The target was the bacterial hydrogenase maturation factor HypA.

Target sequence: MHELGIIVHISRTLDAVAEENRLTEIGSVTLEVGEVSGVVPEYMTDCWKYYRKKSELLKDSDLKIEILPAVTLCEACQKTYPTVRYGRQCPSCGSWDTCLVTGNECSIKEIEAC

Starting minibinder: SFSPRQRRRIASLARKLAKIYRKNGIRVSRGIITEMAQMVVGMGFDDKDEAADWTILLLEMALGRKLSKKMKKKLKKEIVPIL

Structure prediction before any mutation:
Amino acid sequence: MHELGIIVHISRTLDAVAEENRLTEIGSVTLEVGEVSGVVPEYMTDCWKYYRKKSELLKDSDLKIEILPAVTLCEACQKTYPTVRYGRQCPSCGSWDTCLVTGNECSIKEIEAC
Amino acid sequence: SFSPRQRRRIASLARKLAKIYRKNGIRVSRGIITEMAQMVVGMGFDDKDEAADWTILLLEMALGRKLSKKMKKKLKKEIVPIL
């Protein structure tokens, strides 16, 4: 249950931010979720619906999710390419010496608060 | 971390959920059922109806699929009394 663990971590982060900034309410939280992160956005928003009820800070908040495209770097030719379309083999030079640069993230992009 | 009382509640709830899932033909490992019980106890619900809805959401996430309305209704009737 990967999504709930992420929500708990985000909630702890937001508690710290709220304490530091004297925030009393959060109206929205926007996450950046990498398209190859394994996170299912529907499960995240469903979990948030219940989880937010236990927090005075978050109780009226909306969770918004922006999907980040996955990008791979070919180490052989130094070109980048869309991960989902081409996978592990570089479409420019055919090398298998490739690594994911982005697309495995799940992080807070922004919040709306007072 | 969980108190000794919470740990006993988690173990009891996990055993009862395992029986309900087995009776309804739902295959979930005992380790995952224990994690579900931890997440239910950890939330500290006051409302058993809401706690049951949460439990069923955790089950759907563990199965990787949605359950039918009929199955969710049946499970909820069996889960509420053990919460």

All structures and outcomes described here were predicted by a model, and none was measured in an experiment.

## Round 1: M39→W

Computed binding went up sharply with M39→W, in the binder's second helix. Methionine had rested against target M1 and L4, whereas tryptophan lay against L4 and V8, probably covering more of the nonpolar face of that target helix. Elsewhere, binder E35 met target M1, and binder M43 and F45 settled against target Y50 as binder D53 drew away from it. This variant became the parent, the design on which further swaps were made.

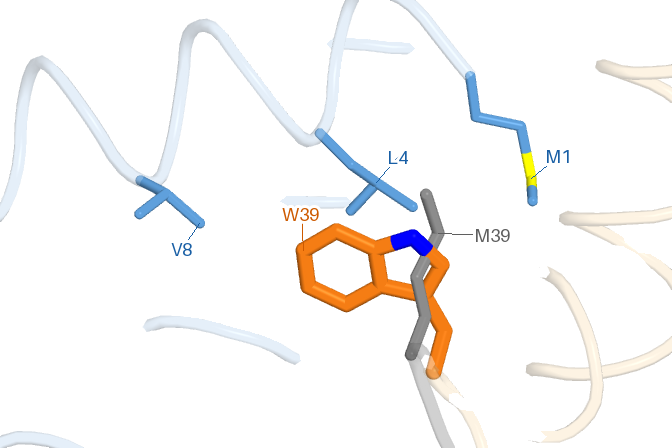
M39→W beside target M1, L4 and V8, with the old side chain in gray, the new one in orange and target residues in blue. The close-ups each come from a single predicted structure, whose polar contacts are dashed; some don't hold up in repeat predictions, and the text doesn't count them.

## Round 2: W39→Y

The swap W39→Y came out behind the parent in the prediction. Tyrosine touched target M1 and L4, as methionine had, but missed V8. An aromatic ring alone was apparently not enough, and the larger double ring of tryptophan seemed necessary to reach the next turn of the target helix. W39 stayed.

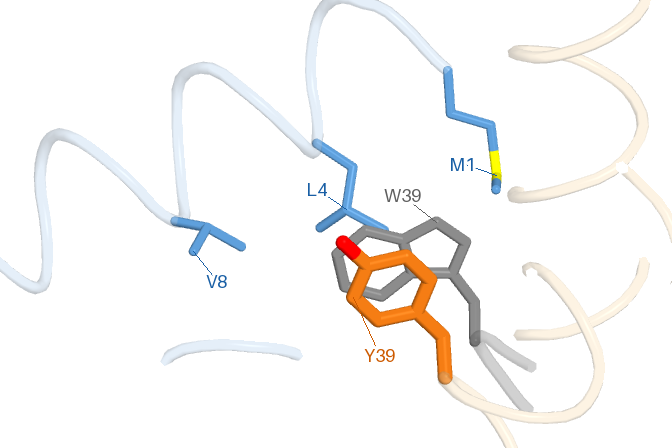
W39→Y, shown with target M1, L4 and V8.

## Round 3: L58→M

In the binder's third helix, L58→M left computed binding about where it was. Methionine preserved leucine's contact with target M1 and extended to L4, while binder D53 replaced binder F45 against target Y50. Either nonpolar side chain seemed adequate here, and the swap was not kept.

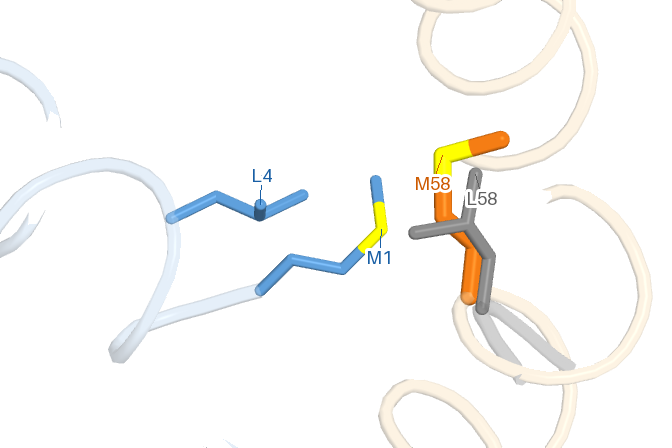
L58→M near target M1 and L4.

## Round 4: W54→F

With W54→F, also in the third helix, the design was more likely to bind, by the model. Tryptophan had touched target L4, C47 and Y50. Phenylalanine retained only L4 and Y50, and binder M61 lost its contact with L4. The smaller ring may have fitted more comfortably between the target's helices, though the contacts alone did not explain the gain. F54 joined W39 in the new parent.

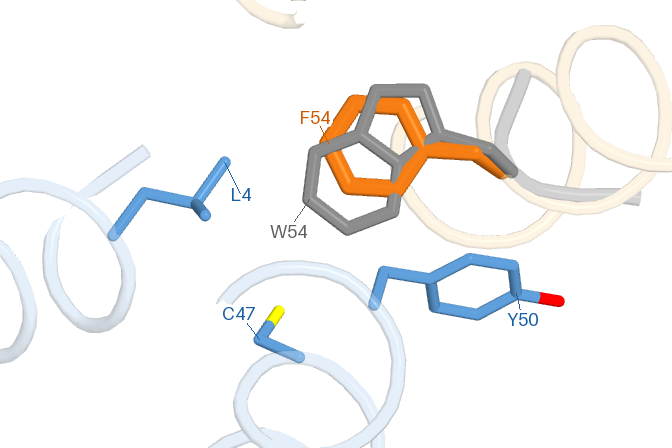
W54→F among target L4, C47 and Y50.

## Round 5: D53→F

The prediction put D53→F level with the parent. Aspartate at this third-helix position only grazed target Y50, and phenylalanine did no more. Placing a ring near the tyrosine did not create real packing against it, and D53 remained.

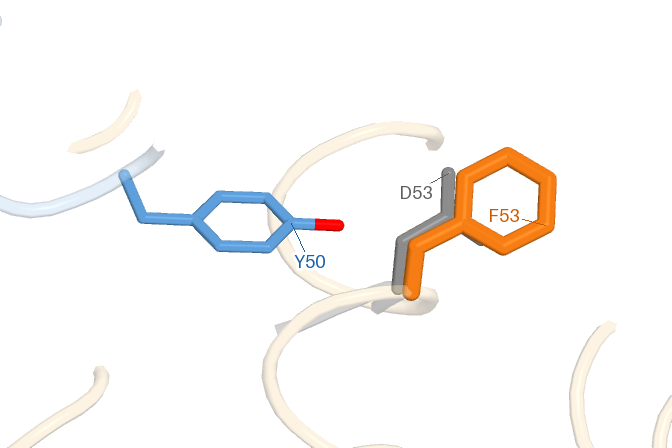
D53→F with target Y50.

## Round 6: M36→I

Computed binding hardly moved after M36→I in the second helix. Both side chains lay against target M1, which suggested that a shorter, branched residue could supply this nonpolar contact equally well. The parent was unchanged.

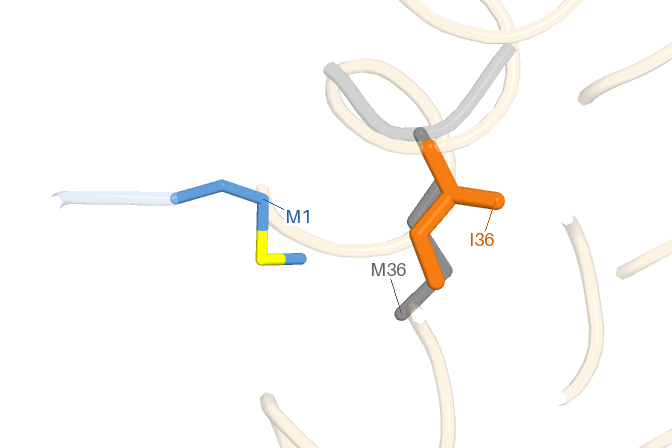
M36→I next to target M1.

## Round 7: F45→L

F45→L, in the loop between the binder's second and third helices, was about as likely to bind as the parent, by the model. Phenylalanine had sat against target Y50, but leucine only brushed it, and binder M43 lost its contact there too. These contacts seemed dispensable, perhaps because the third helix still covered Y50. F45 was retained.

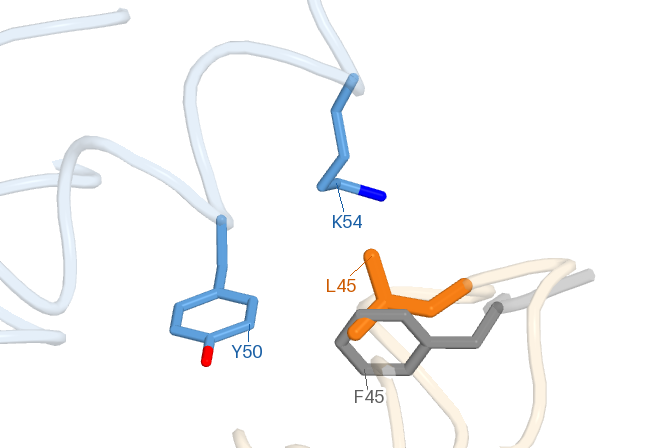
F45→L, shown with target Y50 and K54.

## Round 8: M36→Y

Computed binding went down with M36→Y. Tyrosine touched target M1 just as methionine had, so no lost contact accounted for the drop. Since isoleucine had been tolerated, the bulky ring or its polar hydroxyl may have suited this spot poorly. The swap was dropped.

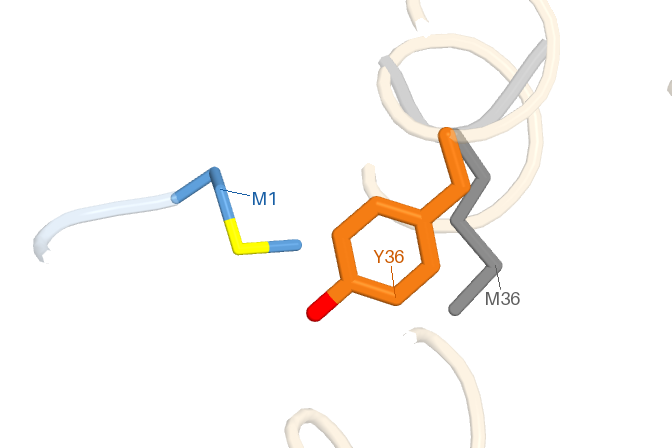
M36→Y beside target M1.

## Round 9: G42→F

G42→F, near the end of the second helix, came out ahead in the prediction. Glycine had made no lasting contact with the target. Phenylalanine leaned against target V8 and K54 and also formed a backbone hydrogen bond to K54. The ring probably filled unused space between the valine and the long hydrocarbon stem of the lysine, and replacing glycine may also have steadied the helix. The parent now carried W39, F42 and F54.

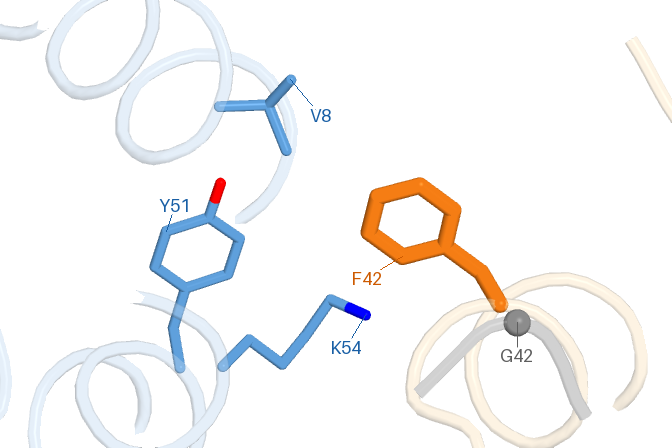
G42→F among target V8, Y51 and K54.

## Round 10: F54→I

The model made the design far less likely to bind after F54→I. Phenylalanine had bridged target L4 and Y50, while isoleucine reached only Y50. Binder F42 also stopped resting against target K54. A new backbone hydrogen bond from binder M43 to target K54 and a contact between binder L58 and target L4 did not compensate. The short, branched side chain probably left the middle of the interface underfilled, and F54 stayed.

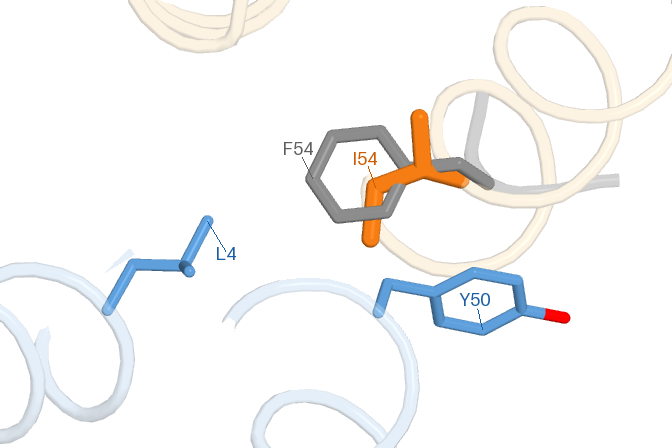
F54→I with target L4 and Y50.

## Round 11: M36→A

M36→A made no appreciable difference to computed binding. Even alanine's methyl group maintained the contact with target M1, implying that most of the methionine side chain contributed little at this position. The parent kept M36.

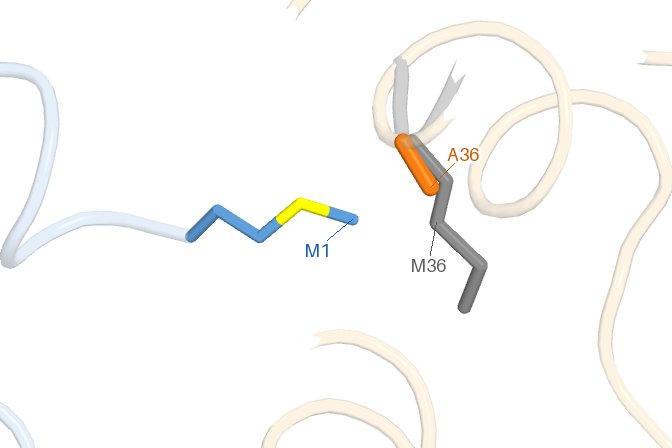
M36→A near target M1.

## Round 12: W39→Y

Repeated on the parent containing F42 and F54, W39→Y lowered computed binding. Tryptophan by now lay along target M1, L4, G5 and V8, and tyrosine gave up G5 and V8. Glycine leaves a shallow patch on a helix surface, which the broad tryptophan ring probably covered better. W39 was kept.

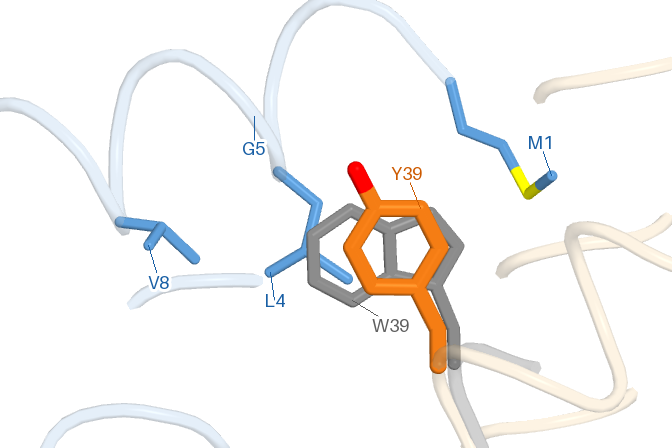
W39→Y alongside target M1, L4, G5 and V8.

## Round 13: R65→M

R65→M, in the loop after the third helix, finished even with the parent in the prediction. Arginine and methionine each only skimmed target Y43. Trading a positive charge for a nonpolar chain seemed to matter little at this rim of the interface, and the swap was not carried forward.

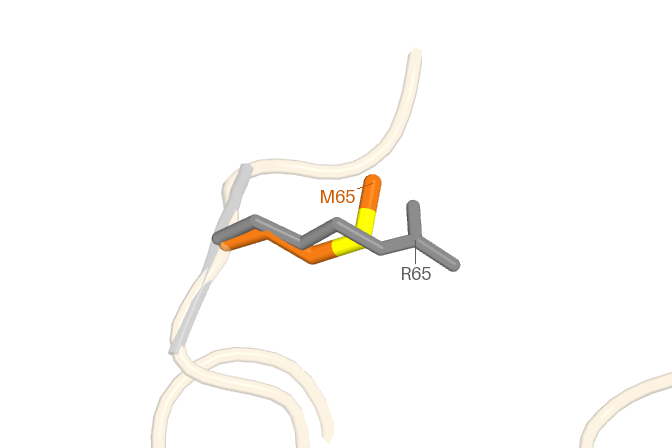
R65→M, with no target residue near enough to be drawn.

## Round 14: F54→M

By the model, F54→M was less likely to bind than the parent. Methionine still reached target L4 and Y50, and binder D53 gained a contact with Y50, so the contacts offered no direct explanation. A flexible chain may have filled the space less snugly than a flat ring. Keeping L4 could explain why the setback was smaller than with isoleucine. F54 remained.

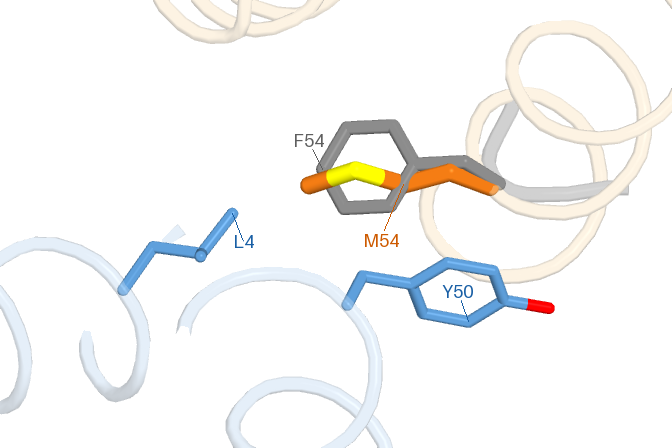
F54→M beside target L4 and Y50.

## Round 15: L58→D

Computed binding fell steeply with L58→D. Aspartate still touched target M1, but other contacts disappeared: binder M36 with target M1, the packing of binder F42 against target K54, and binder L57 with target C47. The likely cause was the cost of burying a charge where nonpolar leucine and methionine had both been comfortable. The parent kept L58.

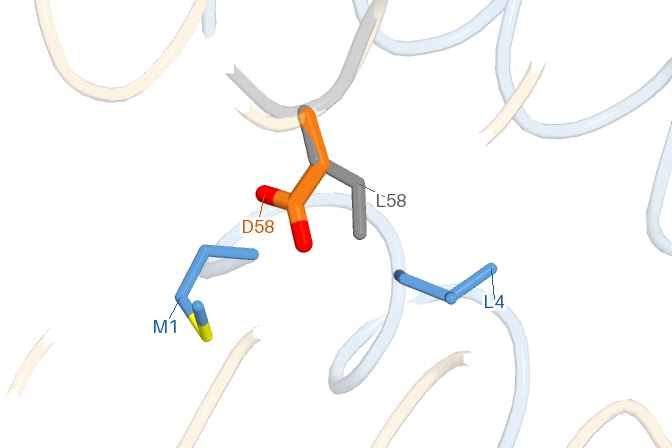
L58→D with target M1 and L4.

## Round 16: M36→I

M36→I, this time with F42 present, came out neither ahead nor behind in the prediction. Isoleucine held the contact with target M1. Binder L58 picked up target L4 while binder L57 lost target C47, a rearrangement with no evident net effect. M36 stayed.

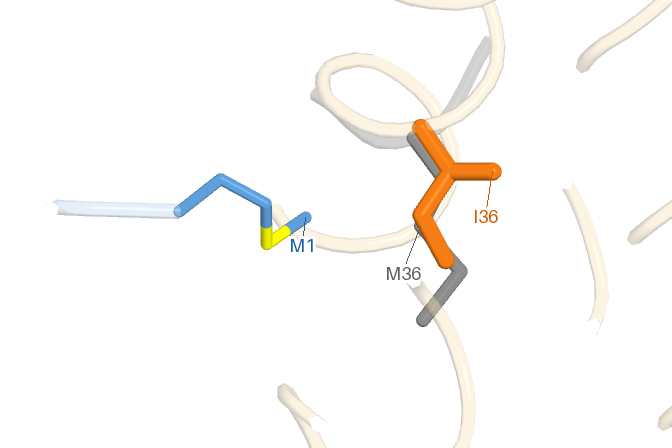
M36→I, shown with target M1.

## Round 17: D53→V

With D53→V, computed binding held steady. Valine, like aspartate, made only glancing contact with target Y50, and binder L57 slipped away from target C47. Together with the phenylalanine variant, this suggested that extra nonpolar surface at binder position 53 offered little. The swap was set aside.

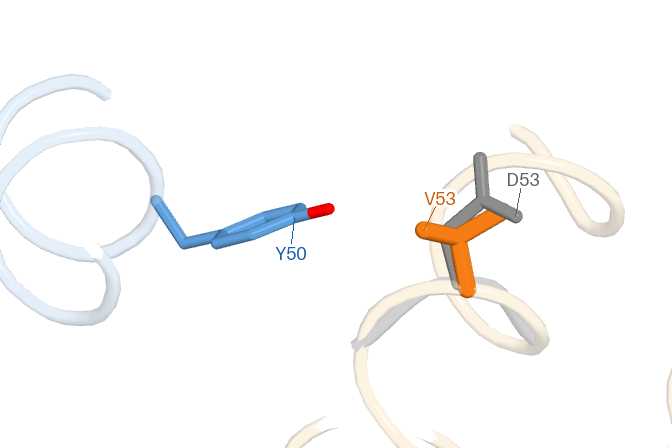
D53→V near target Y50.

## Round 18: E60→S

The design with E60→S in the third helix was about as likely to bind as the parent, by the model. Neither glutamate nor serine did more than brush target Y43, so length and charge both appeared unimportant here. The parent was unchanged.

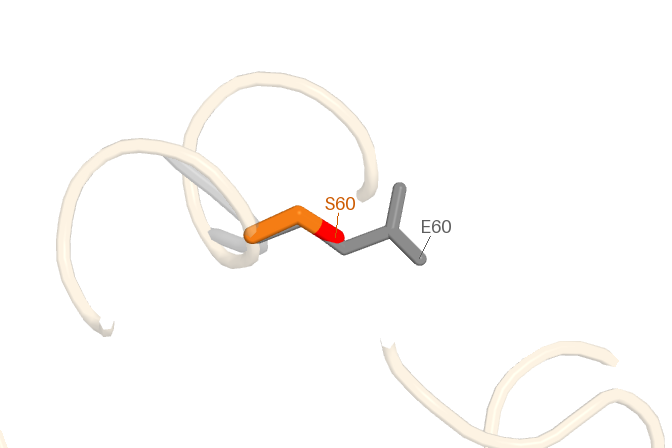
E60→S, with no target residue close enough to appear.

## The final design

The best design overall was the parent from round 9, which combined M39→W, G42→F and W54→F. It came out far ahead of the start in the prediction, and its interface was modelled with confidence.

Final sequence: SFSPRQRRRIASLARKLAKIYRKNGIRVSRGIITEMAQWVVFMGFDDKDEAADFTILLLEMALGRKLSKKMKKKLKKEIVPIL

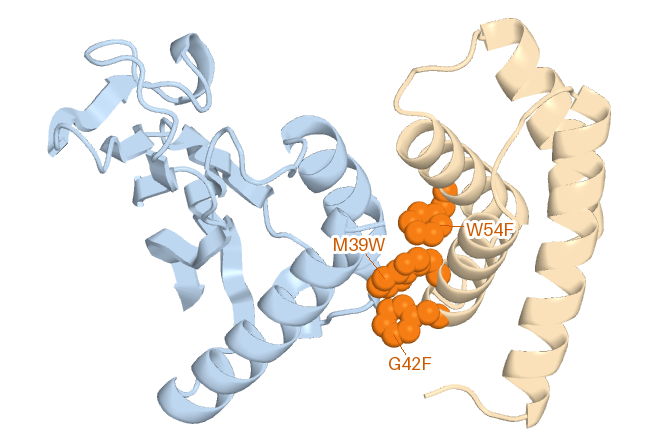
The whole final complex, with the target in pale blue, the binder in pale orange and side chains that differ from the start as orange spheres.

## What HypA wants from a binder

The predictions favored a largely nonpolar binder face covering target M1, L4, G5 and V8 on one side and target C47, Y50, Y51 and K54 on the other. The gains came from aromatic residues matched to their sites: a broad tryptophan at binder position 39 reaching target V8, phenylalanine at 42 against target V8 and K54, and phenylalanine at 54 bridging target L4 and Y50. Binder position 58 did best with a nonpolar chain, either leucine or methionine.

Binder M43, L57 and M61 extended the modelled nonpolar patch. Around it, binder E35 hydrogen-bonded to the backbone of target M1, and salt bridges joined binder E50 to target K53 and binder K66 to target E42. None of these was swapped, so their individual importance was untested. The swaps tried at binder positions 45, 53, 60 and 65 made little difference, and position 36 accepted methionine, isoleucine or alanine.

The predictions argued against tyrosine at binder position 36, methionine or tyrosine at 39, glycine at 42, and tryptophan or methionine at 54. The swaps that cost the most computed binding were a short, branched isoleucine at 54 and a charged aspartate at 58.